# Fitting a minibinder to a DUF3558 protein

How does a small protein grip a surface where aromatic rings lie among polar side chains and exposed backbone? It has to cover the greasy patches while paying for the water it strips from polar groups. That was the problem facing a 64-residue minibinder on a DUF3558 domain-containing protein from Actinophytocola.

Target sequence: MRRLLLVTGLLLTAGCTATENGTPTTGDQPTTTTTTTTTTTAETQIRPRDIDMAGVDVCGLVAALPLTTFGLDQRPPTGGESTSFPGSRDCFANGIAANLGLTLVAVVDEGAADYADGANAEVSVTEVDGFPLHVLKPPVPDSCFGALDVADGQMLYVNYGLSAPGEQPVTPQATLCERVPRIAAAALAQL

Starting binder: MLKVVYAYYGLDPRGKLYIYVQVENEDGIIKRYSKETTNPNVDEELKLFKGKEVDEEEVKEFFK

Co-folded model of the target and the binder:
Amino acid sequence: MRRLLLVTGLLLTAGCTATENGTPTTGDQPTTTTTTTTTTTAETQIRPRDIDMAGVDVCGLVAALPLTTFGLDQRPPTGGESTSFPGSRDCFANGIAANLGLTLVAVVDEGAADYADGANAEVSVTEVDGFPLHVLKPPVPDSCFGALDVADGQMLYVNYGLSAPGEQPVTPQATLCERVPRIAAAALAQL
Amino acid sequence: MLKVVYAYYGLDPRGKLYIYVQVENEDGIIKRYSKETTNPNVDEELKLFKGKEVDEEEVKEFFK
């Protein structure tokens, strides 16, 4: 029975075995190490960076947009504290000739995915320069919205639509929704 | 004295109803006032503003 002792070295059962090795991994990474490493692959983080909405000059952002491209013809944009998101800053630009309006809100207290989850609207997700954008298309065709995922618990919110619903001219909602990612991209380029 | 450019209701993506009034001052600057409303008399609120000139303090009081 001395030979059995030798088998002990086999600890193998060790379990490693190899087999076990079908182990996953390879990719290796068992990684429960979820700390920083995972993030380097962007595996846990979708955005390329975080942008703090508390520091954003929202009217400066709106003023720097190519306003005429989006049917907005009035200056200066005006804003203050958002009524839709108390504690967050907003800014509004008007388009009298095209019957359009844009509000941006630098929302400091609600994230894009959480907002979209509570929405009564058709939600589609796209991205703008690596930032996830939720496009929110409500059933009433007067407007289209965007929730840009800029930081945990924050978003850049786009409200774009008719300034006077029921009056002419009427931009189709499909056009409003097509412009929302472009507005978000133009705003993001200033951040 | 402010000229009312637009007065309307809008729904946000969460179904909250807002009344909006856009006014133009003598310098041509447009400002938008808004508040959430549950008023069942929506058309009556819009009639206060559509086609009118209004005093700024009255607008501020309404949107207070």

All structures and shifts in binding here were computed predictions, not measurements. Each variant was made from, and compared with, the baseline, meaning the best design so far.

## The binder's loop and neighbouring strands

As a result of P13G+I30T, predicted affinity fell. The binder's loop residue Pro13 had nestled against the target's Tyr115, Leu136 and Phe145; glycine made backbone hydrogen bonds but lost that packing. On binder strand 3, Thr30 gave up isoleucine's hold on target Gln74 and Ile96, and the pose shifted. Either loss could have mattered.

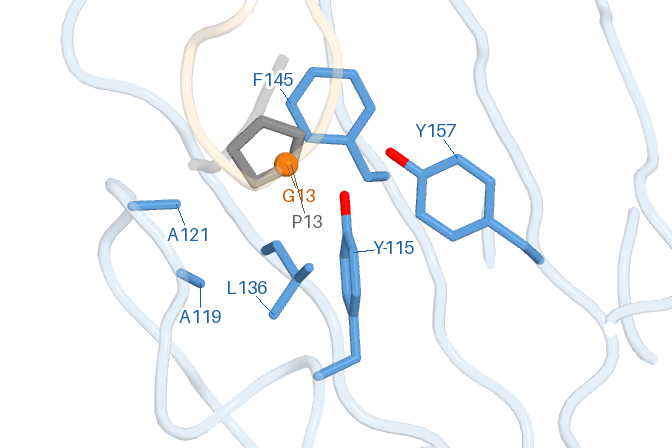
P13G near target Tyr115, Leu136 and Phe145, with the old side chain gray, the new orange and the target blue. Dashes in these pictures mark polar contacts in a single prediction; the text goes by what most predictions agree on, which may be fewer bonds.

For Q22W+K31R+R32P, the modelled interface bound far worse. Binder Gln22 and Arg32 had both touched target Phe92, while hydrogen-bonding to its neighbours Asn94 and Thr103, respectively. The variant could not be placed reliably. Tryptophan may have crowded the site, or proline disrupted the strand.

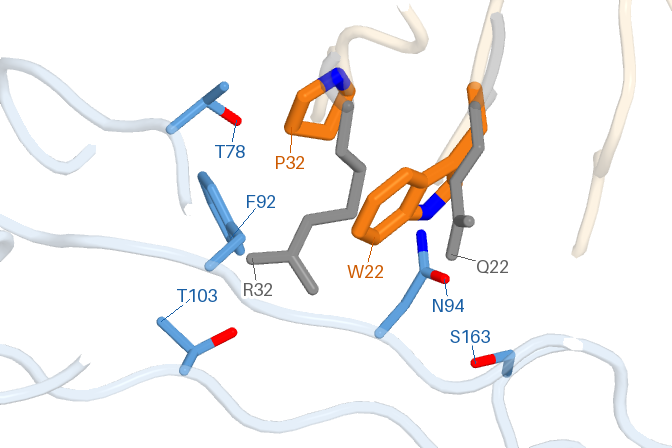
Q22W and R32P with target Phe92, Asn94 and Thr103.

In silico, the affinity of L11I+R14K+K31R improved, making it the baseline. The binder's Lys14 lost arginine's salt bridge to target Glu110 but stayed against Tyr115, hydrogen-bonding to the target backbone there and at Asp117. Binder Arg31 reached the backbone of target Gly79, while Ile11 remained peripheral. No single change could be credited.

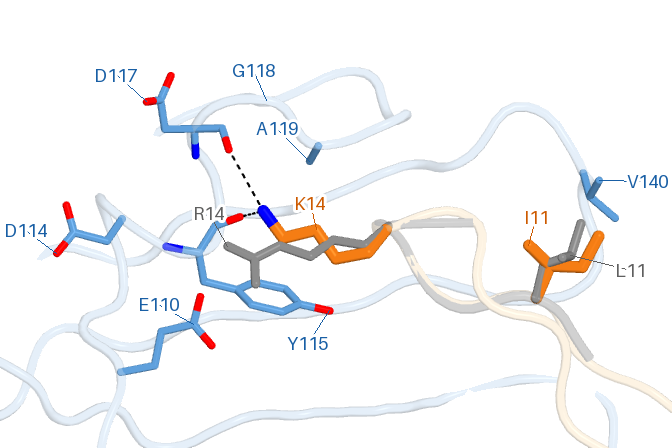
R14K and L11I with target Glu110, Tyr115, Asp117 and Val140.

## The face of the sheet

Given Q22N, predicted binding rose, and the change was kept. The shorter amide on strand 2 retained target Phe92 and Asn94 but dropped a hydrogen bond to Ser163. Binder Tyr6 now also touched target Asn94, suggesting a closer fit.

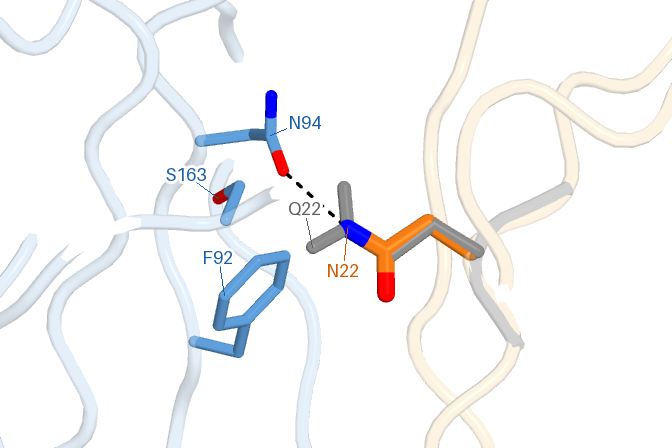
Q22N with target Phe92, Asn94 and Ser163.

With G10Q+E45Q, computed binding improved, and both changes stayed. Where glycine had made no lasting contact, the binder's Gln10 lay against target Phe145 and hydrogen-bonded to Asn159. Gln45, on the binder's helix, did not engage the target, so Gln10 was the likelier contributor, though untested alone.

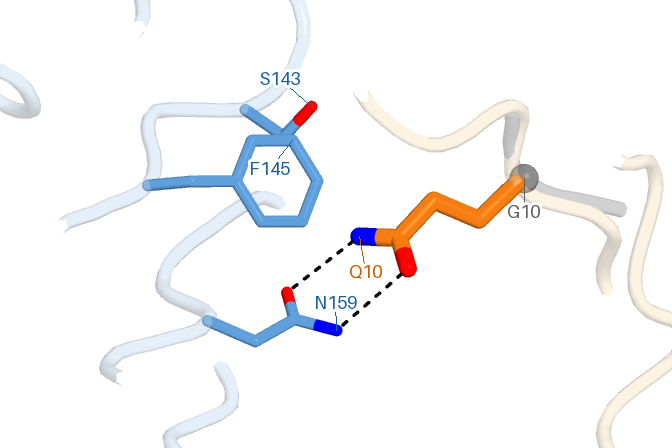
G10Q with target Ser143, Phe145 and Asn159.

Carrying I30L+K50E, the binder formed a far weaker predicted interaction. Its Leu30 met target Phe92 instead of Gln74, Asn94 and Ile96, and its Ile29 came away from target Pro76. Isoleucine's branching may have suited that patch better, although the charge reversal at binder position 50, which made no stable contact, could also have contributed.

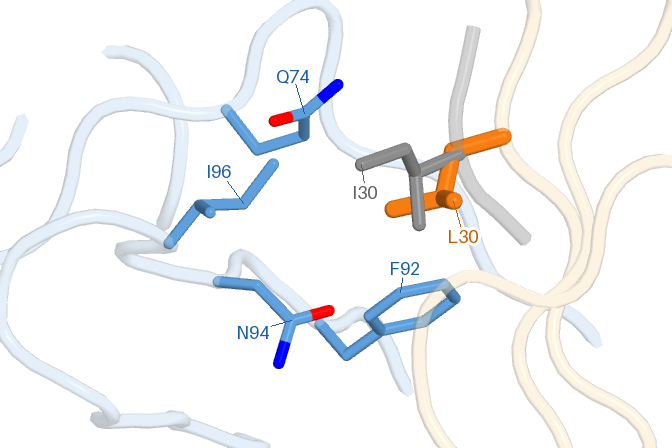
I30L with target Gln74, Phe92, Asn94 and Ile96.

As a result of I11Y+P13Q, much predicted affinity was lost. Binder Tyr11 reached target Val140, while binder Gln13 kept Tyr115 and Phe145 as partners but lost Leu136. The pose moved, and binder Tyr6 left target Ser163 and Ala164. The new contacts apparently could not repay that displacement.

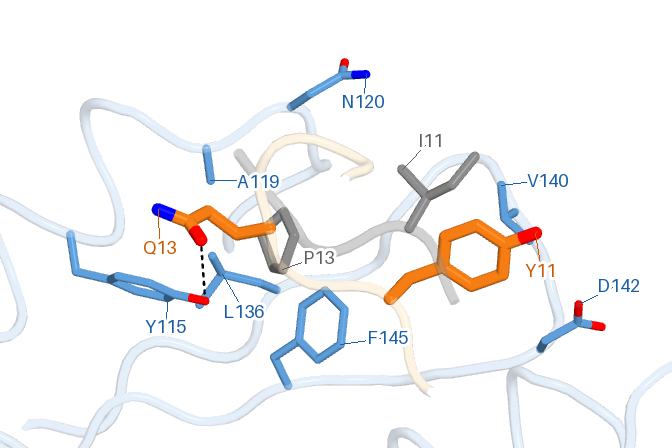
P13Q and I11Y with target Tyr115, Leu136, Val140 and Phe145.

For Y6S, the modelled interface bound about as well as before, and the baseline stood. On strand 1, serine surrendered the ring's contacts with target Asn94 and Ile96 but hydrogen-bonded to the Ser163 backbone. Binder Asn22 lost its bond to target Asn94, while binder Arg32 gained a salt bridge to target Asp90. These trades seemingly cancelled.

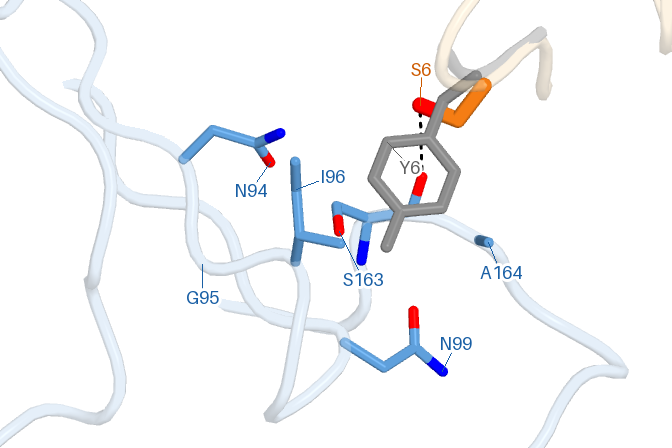
Y6S with target Asn94, Ile96, Ser163 and Ala164.

In silico, the affinity of I30N declined. Asparagine kept the backbone hydrogen bond to target Thr78 and added a bond to Gln74, but no longer rested against Asn94 or Ile96. This lone change suggested that the patch favored a well-fitted hydrocarbon over another polar partner.

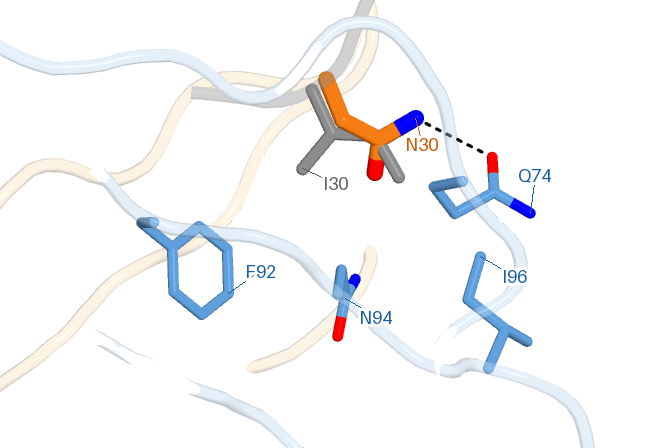
I30N with target Gln74, Asn94 and Ile96.

## Around the target's phenylalanines

Given Q10M+K50V, predicted binding dropped. The binder's Met10 still covered target Phe145 but lacked the hydrogen bond to Asn159, while binder position 50 stayed out of contact. The missing amide was a plausible cause, though not an isolated one.

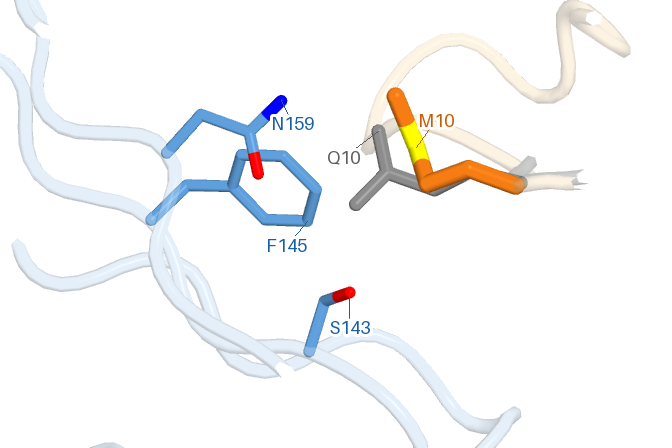
Q10M with target Phe145 and Asn159.

With D12E, computed binding suffered. The binder's Asp12 had leaned on target Phe145; glutamate instead hydrogen-bonded to Ser84, Tyr157 and Asn159. Those contacts did not explain the decline, though confining a longer charged side chain may have been costly.

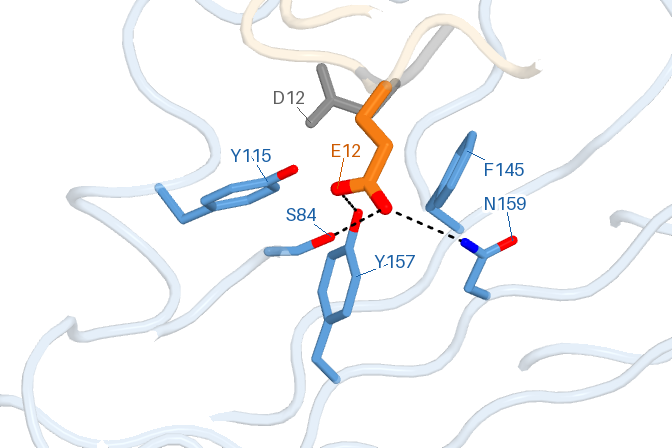
D12E with target Ser84, Phe145, Tyr157 and Asn159.

Carrying Y6S+R32Q, the binder formed a stronger predicted interaction and became the baseline. Its Ser6 again bonded to the backbone of target Ser163, and its Gln32 stayed on target Phe92 without arginine's bond to Thr103. Since Y6S alone had been neutral, the gain pointed to R32Q, at least alongside serine. Perhaps a smaller, uncharged group sat more easily beside the ring.

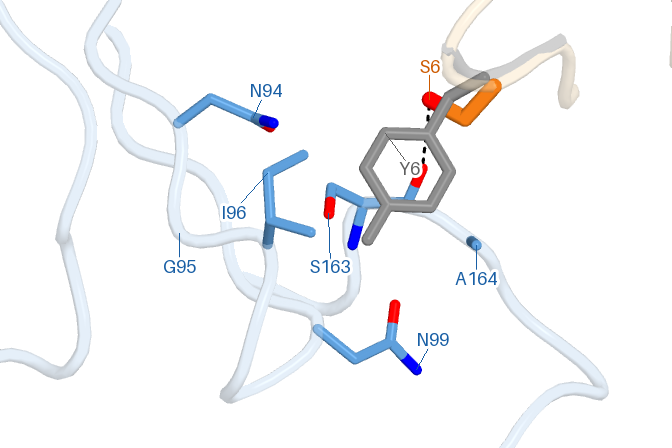
Y6S with target Ile96, Ser163 and Ala164.

As a result of D12F+S34K, predicted affinity fell sharply, leaving no trustworthy bound arrangement. Binder Asp12 had only grazed the target's aromatic rings in this baseline, while binder Ser34 had hydrogen-bonded to target Thr83. Either replacement may have been too bulky.

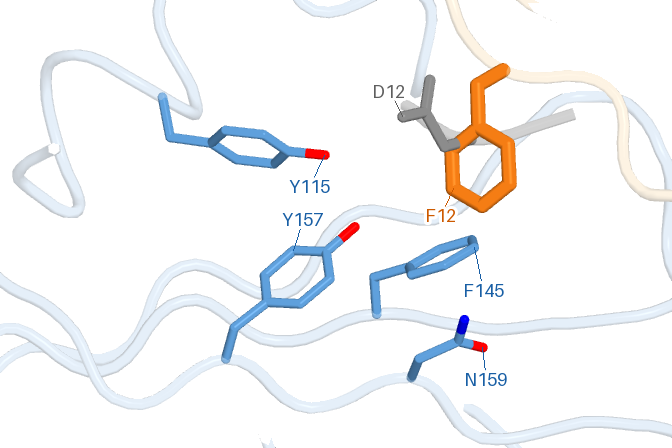
D12F, overlaid on the earlier design's pose, with target Tyr115, Phe145 and Tyr157.

## The binder's helix and the interface edges

For V42I, the modelled interface bound much as before, and the change was not kept. Neither side chain at this helix position made lasting contact with the target, consistent with an extra methylene mattering little.

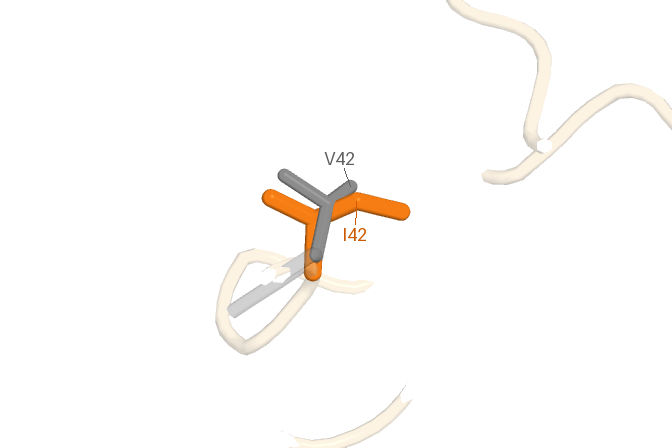
V42I, with no target residue near enough to draw.

In silico, the affinity of S6D+P13D+S34D declined steeply, and no reliable placement emerged. Aspartates replaced the serines that had bonded to target Ser163 and Thr83, along with the proline in the hydrophobic patch. Burying negative charge was probably costly, but the individual effects could not be separated.

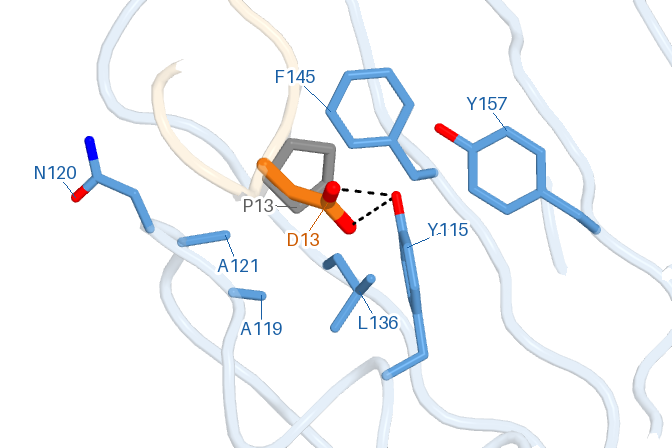
P13D with target Tyr115, Leu136 and Phe145.

Given V5L+P40E, predicted binding rose, and both changes were kept. Binder Leu5, like valine, only brushed target Asn94 and Ile96, and binder loop position 40 stayed out of contact. The contacts offered no explanation.

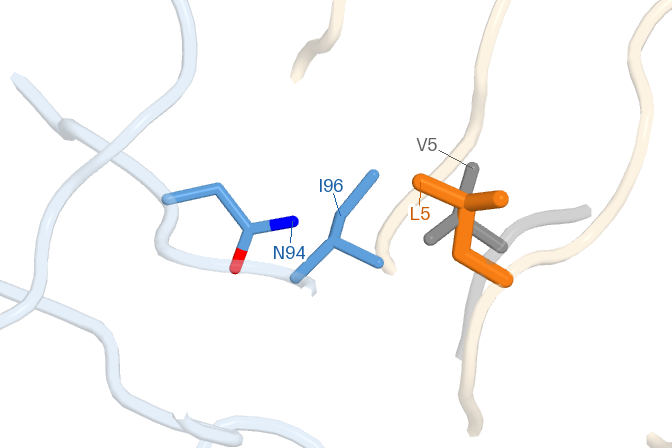
V5L with target Asn94 and Ile96.

## The whole interface

That last variant was the best overall, with predicted binding far better than the start. It carried V5L+Y6S+G10Q+L11I+R14K+Q22N+K31R+R32Q+P40E+E45Q.

Final binder: MLKVLSAYYQIDPKGKLYIYVNVENEDGIIRQYSKETTNENVDEQLKLFKGKEVDEEEVKEFFK

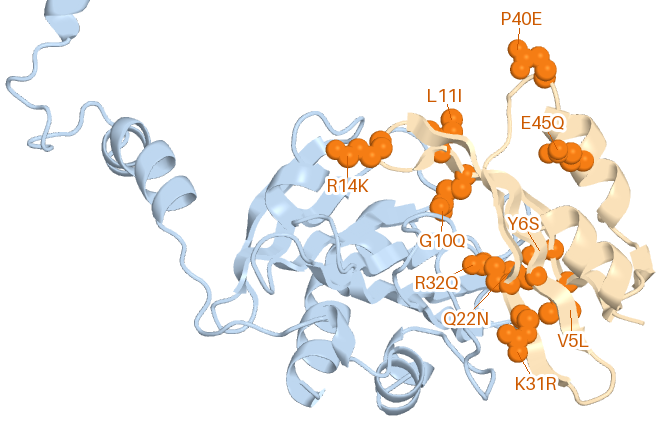
The final complex, with the target pale blue, the binder pale orange and changed side chains as orange spheres.

So what did this target want? The predictions favored compact hydrophobic anchors: binder Pro13 against target Tyr115, Leu136 and Phe145, and binder Ile30 against target Gln74, Asn94 and Ile96. They also favored neutral amides that could cover a ring while reaching a polar neighbour. In the final model, binder Gln10 linked target Phe145 and Asn159, while binder Asn22 and Gln32 lay on target Phe92, now hydrogen-bonding to the Ser163 backbone and Thr103, respectively.

Around these, the favored binder kept Lys14 bonded to target backbone, a short Asp12 and a small, polar Ser34, with packing from its Tyr8, Tyr18, Ile29 and Arg31. Position 6 accepted tyrosine or serine. The predictions argued against enlarging residue 12 or making residue 30 polar and, less directly, against replacing Pro13, putting leucine at 30, or bringing proline, extra bulk or several acidic groups to the sheet's contact sites.